User: A phenylalanine stands out in a loop of the tail terminator from Caudoviricetes, just ahead of two aspartates and a proline. That protein is my target.

Target sequence: MTVSTIATGIAILQPHYPGVGIGTRFPNDPDPAVPRPDRFIRLSRAGGDRDPALDHPRIIVEFLDIDEVRGELDCYRGYDILAAAGGGGPYAGAWVTGWEGNTIAQFDDPDLPSHTRWQFSGHLHILTRS

Starting minibinder: SNVPNLSLKEILEMAEELLEMVKETPPEEIMEGGLVIELNNIVSHLAKKGYVSIELWRWAFAKAMSGDGTKEEFIEIIEETIKQFKENS

This is the structural model for those sequences.
Amino acid sequence: MTVSTIATGIAILQPHYPGVGIGTRFPNDPDPAVPRPDRFIRLSRAGGDRDPALDHPRIIVEFLDIDEVRGELDCYRGYDILAAAGGGGPYAGAWVTGWEGNTIAQFDDPDLPSHTRWQFSGHLHILTRS
Amino acid sequence: SNVPNLSLKEILEMAEELLEMVKETPPEEIMEGGLVIELNNIVSHLAKKGYVSIELWRWAFAKAMSGDGTKEEFIEIIEETIKQFKENS
């Protein structure tokens, strides 16, 4: 049974950010009447052939926000939520045993100059039994 | 409650310190330890205030995000950042 790391991360975070978009892609505007959101959480799988850990996948979590203070605080909170997820589940069909997070930092994107981008990465420890 | 002009002086000092740190970092380690994040924070802050170009910020960000930036490229970006900041301040 294959477990999506991204789906697991979204399932951990979403209940704590009601009304906030969480996904893999900051929304494109294929409909010009639908503006980019003020606040969004983007998850991605950190790639690399050198980290083949099947049960400790690495993710990047980005907190995009036009409100600089809220973005920073959301990021600290999100880190703590992931750190507290150990021993829990199911999250989108996965059981989580832990979190090893890296340093939280601001890393703004020139294509989104109105938004701050607070981010961290880490290894989400997923139980891989089938 | 700090005077805003002190933050610009501190940013220049950070850029000059970052340049020296990058020069001292072995090429194979350049993408480790947060140097690329610090670079983007300095360049983005100055660009948002109009002291450096958005094109310079795009260059810094692209190299940091792709993970394929070289030591020589980061030195060049930091030197251009310092140059533009001094020209526009």
């Amino acid at each position: 049974m294959t477990v999506s790391t991204i789906a697991t991360g979204i399932a951990i975070l979403q209940p704590h950010y009601p009304g906030v978009g969480i996904g893999t892609r900051f929304p494109n505007d294929p409909d010009p009447a639908v503006p980019r959101p003020d606040r969004f959480i983007r998850l991605s799988r950190a790639g690399g052939d050198r980290d083949p850990a099947l049960d400790h996948p690495r993710i990047i979590v980005e907190f995009l926000d036009i409100d600089e203070v809220r973005g920073e605080l959301d990021c600290y909170r999100g880190y703590d939520i992931l750190a507290a997820a150990g021993g829990g589940g199911p999250y989108a069909g996965a059981w989580v045993t832990g979190w090893e997070g890296n340093t939280i930092a601001q890393f703004d994107d020139p294509d989104l100059p109105s938004h701050t981008r607070w981010q961290f990465s880490g290894h989400l420890h997923i139980l891989t039994r089938s | 409650s700090n005077v805003p002009n002190l933050s610009l002086k501190e940013i220049l000092e950070m850029a000059e310190e970052l340049l020296e740190m990058v020069k001292e970092t072995p090429p194979e380690e350049i993408m480790e330890g947060g140097l690329v994040i610090e670079l983007n924070n300095i360049v983005s802050h100055l660009a948002k205030k109009g002291y450096v170009s958005i094109e310079l910020w795009r260059w810094a960000f692209a190299k940091a995000m792709s993970g394929d930036g070289t030591k020589e490229e980061f030195i060049e970006i930091i030197e251009e950042t310092i140059k533009q900041f001094k020209e526009n301040s």

How should I judge substitutions in the binder?

Model: Compare each candidate with the incumbent, the best design so far. Every structure and binding outcome here is computed, not measured.

User: What does A to F at position 60 do?

Model: Predicted binding is essentially unchanged, so the start remains the incumbent. In helix 4, the new ring reaches target F107, where alanine has no stable contact. Binder N41 loses its hydrogen bond to the target's Q106 backbone, possibly offsetting that gain.

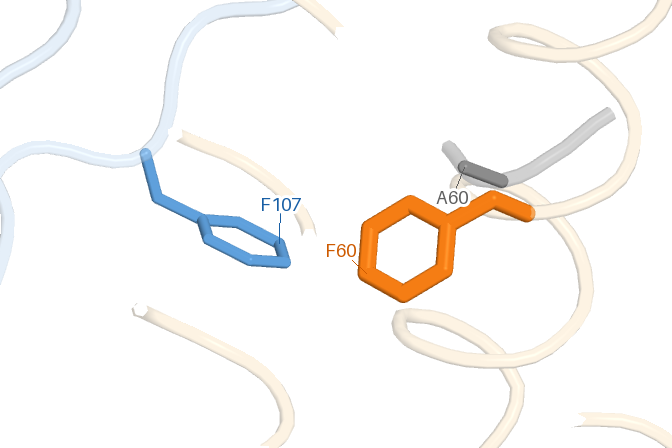
A to F at position 60 beside target F107, with the old side chain gray, the new orange and the target blue. Only one of the repeated predictions is pictured each time, with dashes for its possible hydrogen bonds; the text counts only contacts that most of the models share.

User: And N to D at position 40, S to N at 44 and K to Y at 48?

Model: They are predicted to impair binding severely. In the incumbent's helix 3, N40 hydrogen-bonds to the backbone of target D108, while K48 pairs with its charge. Adding an acid and removing a base may be unfavorable there, but the candidate cannot be placed reliably.

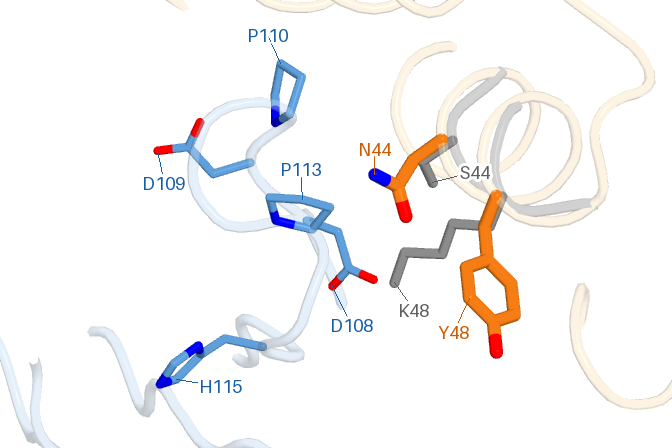
Substitutions at 44 and 48, overlaid on the incumbent's pose near target D108, D109 and P110.

User: What about I to L at position 37, K to I at 48 and F to T at 61?

Model: Predicted binding is far weaker, with no trustworthy pose. The original side chains meet target A105, D108 and the F107–P110 stretch, respectively. Losing the salt bridge or the ring could be responsible.

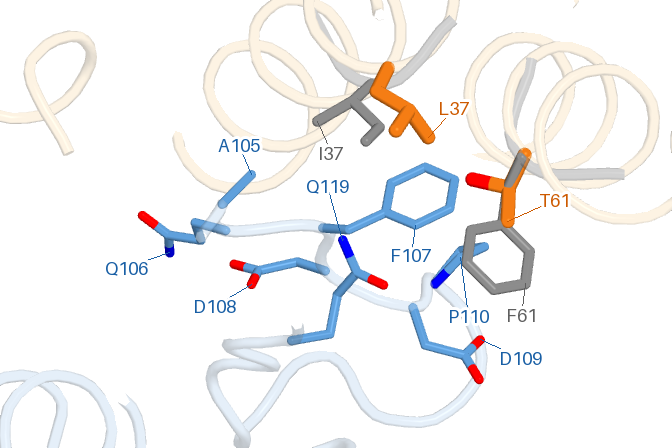
Substitutions at 37 and 61, overlaid on the incumbent's pose near target A105, F107 and P110.

User: How about A to F at position 60, A to R at 62 and M to Q at 65?

Model: This is predicted to improve binding greatly and becomes the incumbent. Binder F60 and V36 settle against target F107, while position 65 leaves that ring to graze target R42, I60, E62 and R117. Binder R62 has no lasting contact. The pose shifts, and binder E32 gains a salt bridge to target R58. F60 alone makes little difference, so no single substitution earns the credit.

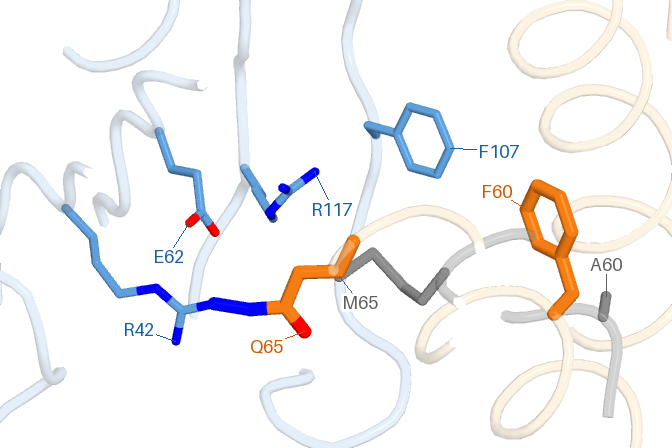
Substitutions at 60 and 65, with target R42, E62, F107 and R117.

User: And K to W at position 63?

Model: It is predicted to improve binding, so W63 joins the incumbent. Neither side chain holds a target contact, leaving the gain without a direct explanation. Elsewhere, binder E32 adds a hydrogen bond to target N102, while binder M31 loses a backbone hydrogen bond to target R58.

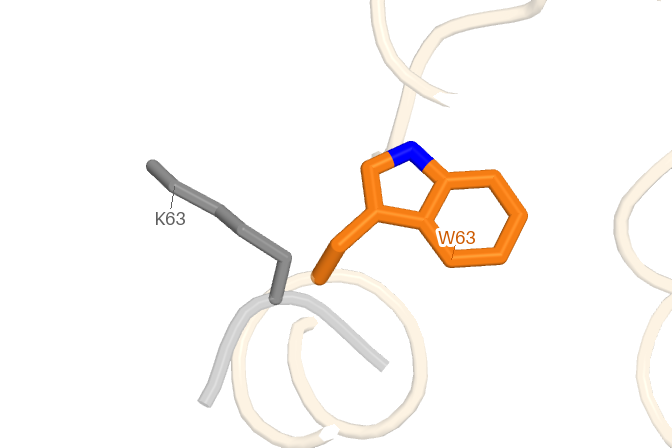
K to W at position 63, with no target residue close enough to draw.

User: What follows from E to F at position 32, I to V at 37 and F to L at 61?

Model: A large loss in predicted binding. In helix 2, F32 rests against target R58, N102 and H123 without glutamate's salt bridge and hydrogen bonds. Binder V37 keeps its packing, but L61 retains only target P110, giving up F107, D109 and R117. Both losses plausibly contribute.

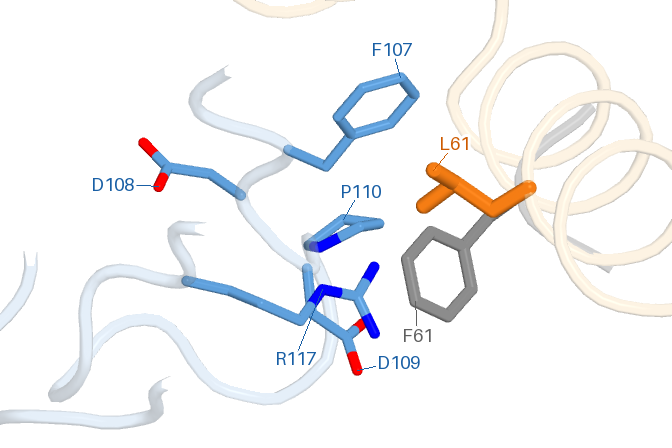
F to L at position 61, with target F107, D109, P110 and R117.

User: Consider N to V at position 40, F to M at 60 and Q to R at 65.

Model: Together they are predicted to impair binding. Binder V40 and M60 still touch target F107, but valine loses the hydrogen bond to the target's Q106 backbone. Binder R65 bonds with target E62 and S44, yet nearby target R42 and R117 may repel it.

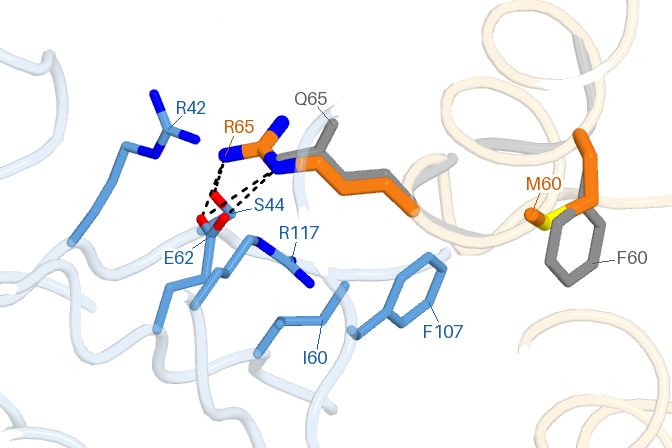
Substitutions at 60 and 65, with target R42, E62, F107 and R117.

User: What of I to M at position 54, R to K at 58 and F to A at 60?

Model: Predicted binding drops steeply. Binder M54 and K58 touch target P110, but lysine does not keep arginine's salt bridge to target D111, despite its charge. Binder A60 falls short of target F107, the pose moves, and binder E32 loses its salt bridge too.

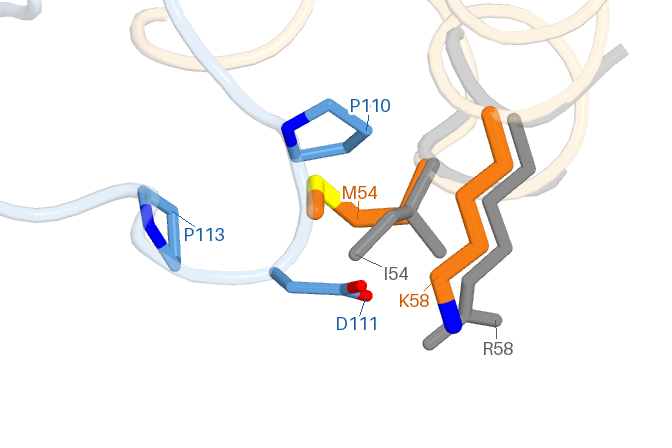
Substitutions at 54 and 58 near target P110 and D111, with the old binder overlaid on the new pose.

User: And M to V at position 31, R to Q at 58 and A to I at 64?

Model: These are predicted to impair binding markedly. Binder V31 loses a marginal contact, and Q58 lacks the salt bridge to target D111. Binder I64 still meets target F107 while binder F60 no longer does, which may reflect crowding.

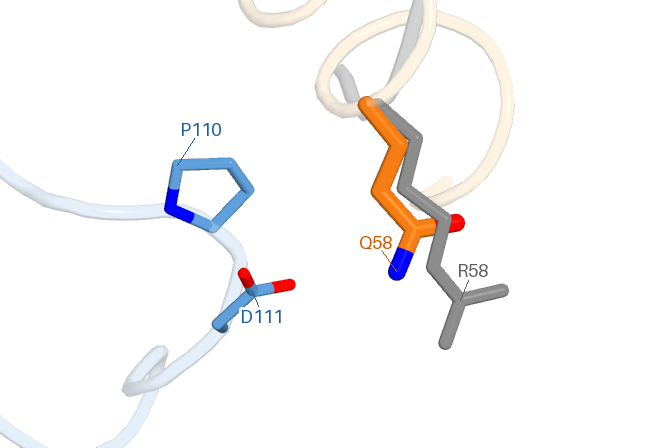
R to Q at position 58 near target P110 and D111, with the old binder overlaid on the new pose.

User: What about F to W at position 61?

Model: Tryptophan is predicted to impair binding. It keeps phenylalanine's target partners and adds D108, so the contacts don't explain the decline. The larger ring may fit less comfortably.

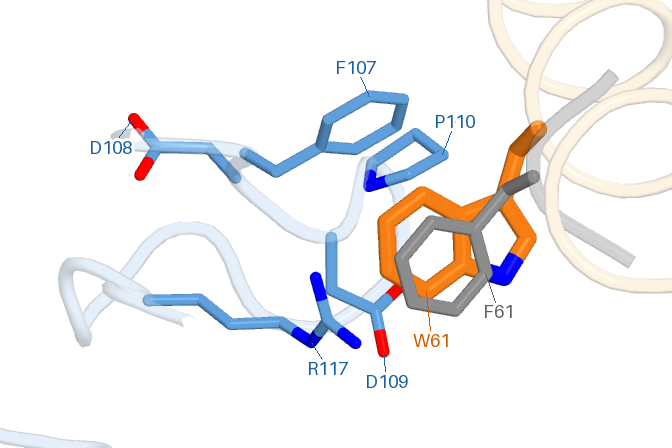
F to W at position 61, with target F107 through P110 and R117.

User: How do M to Q at position 31, N to F at 40 and F to D at 61 fare?

Model: Much worse in predicted binding. Binder Q31 has no steady partner, and F40 trades a hydrogen bond for packing. Binder D61 forms a salt bridge with target R117 but releases D109 and P110, and the pose shifts. The new charge pair apparently cannot cover the combined losses.

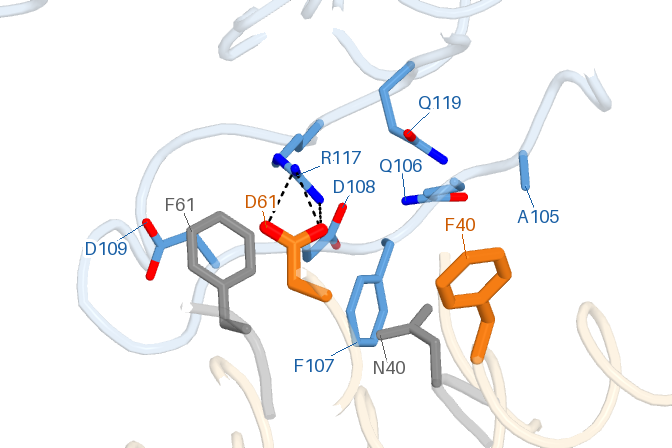
Substitutions at 40 and 61, with target A105, Q106, F107 and R117.

User: And E to N at position 32?

Model: Predicted binding holds about level, and the incumbent keeps E32. Asparagine loses the salt bridge but hydrogen-bonds to target R58 and N102, suggesting that polar bonding matters more here than negative charge.

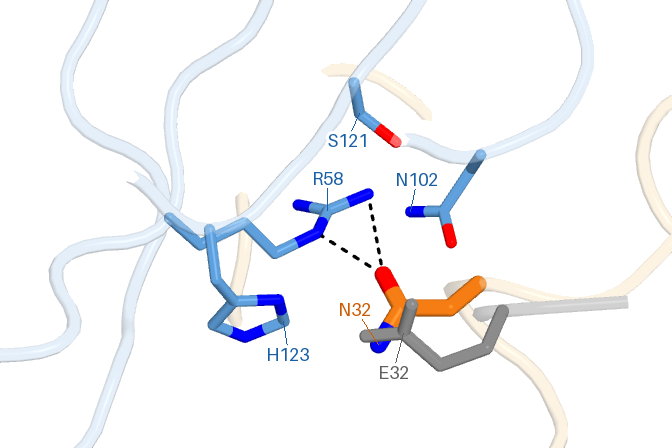
E to N at position 32, with target R58, N102 and H123.

User: What does R to I at position 58 do?

Model: It is predicted to impair binding. Isoleucine preserves packing against target P110 but cannot pair with D111. As a lone substitution, it supports the inference that arginine's salt bridge helps.

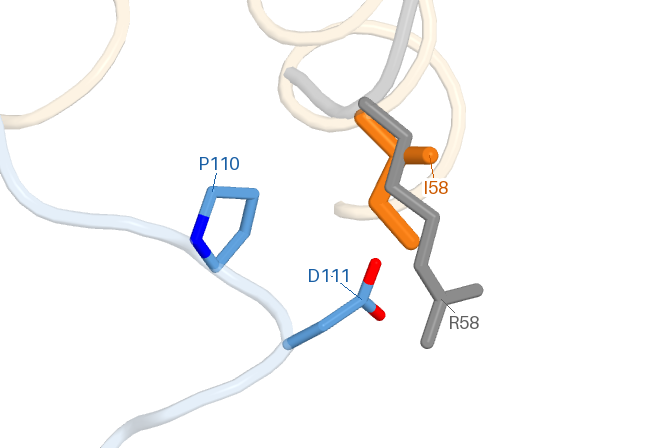
R to I at position 58, with target P110 and D111.

User: Take E to T at position 32, F to Y at 60 and Q to M at 65.

Model: Predicted binding suffers heavily, and no dependable pose emerges. Threonine may be too short for glutamate's bonds, or tyrosine's hydroxyl may sit poorly beside target F107, but the cause is unresolved.

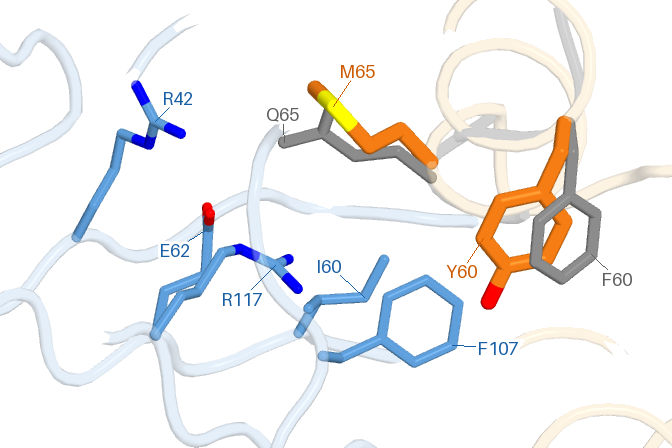
Substitutions at 60 and 65, overlaid on the incumbent's pose near target E62, F107 and R117.

User: What about E to L at position 32, F to H at 61 and Q to N at 65?

Model: The combination is predicted to impair binding sharply. Binder L32 abandons its polar partners and only brushes target T103, while binder H61 loses target F107. A new hydrogen bond from binder N65 to target R117 seems insufficient compensation.

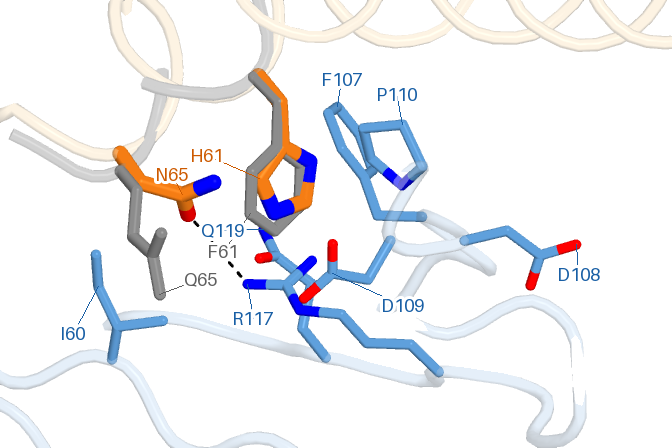
Substitutions at 61 and 65, with target F107, P110 and R117.

User: And E to K at position 32, R to L at 58 and Q to E at 65?

Model: Binding is predicted to be far poorer, with the placement uncertain. In the incumbent's pose, lysine would face the like charge of target R58, and leucine could not pair with target D111. Either might contribute.

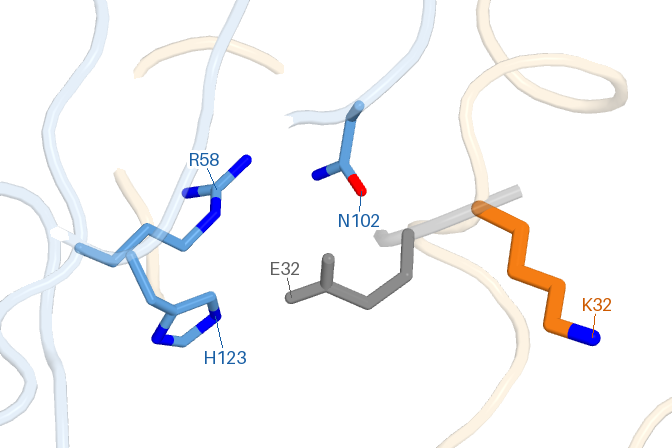
E to K at position 32, overlaid on the incumbent's pose near target R58, N102 and H123.

User: Which design is best overall?

Model: The one carrying F60, R62, W63 and Q65. It is predicted to bind far better than the start, with a confidently modelled interface.

Final sequence: SNVPNLSLKEILEMAEELLEMVKETPPEEIMEGGLVIELNNIVSHLAKKGYVSIELWRWFFRWAQSGDGTKEEFIEIIEETIKQFKENS

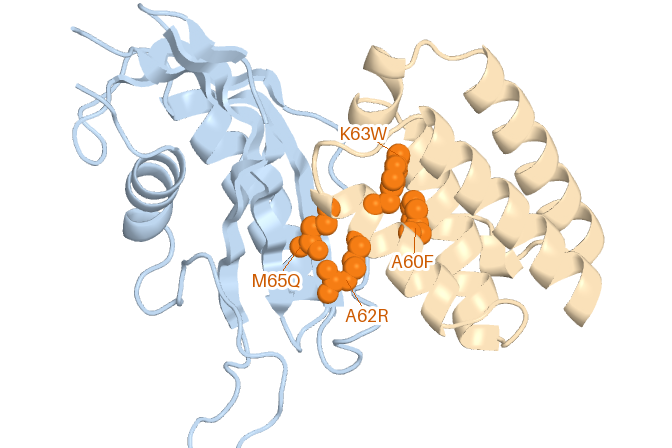
The final complex, with the target pale blue, the binder pale orange and substituted side chains as orange spheres.

User: So what does this target want?

Model: The predictions favor surrounding target F107 with hydrophobic side chains: binder V36, F60, F61 and A64, with I37 alongside on target T103 and A105. At position 61, phenylalanine is preferred to tryptophan.

Around that core, they favor polar partners: binder N40 for the target's Q106 backbone, binder K48 and R58 for target D108 and D111, and glutamate or asparagine at 32 for target R58 and N102. Binder W63 is favored without steady target contact, while R62 and Q65 are supported only as part of a group.

Avoid removing the arginine that pairs with target D111. More tentatively, since these substitutions come in combinations, avoid shrinking position 61, putting hydrophobic or positive side chains at 32, or replacing N40 and K48.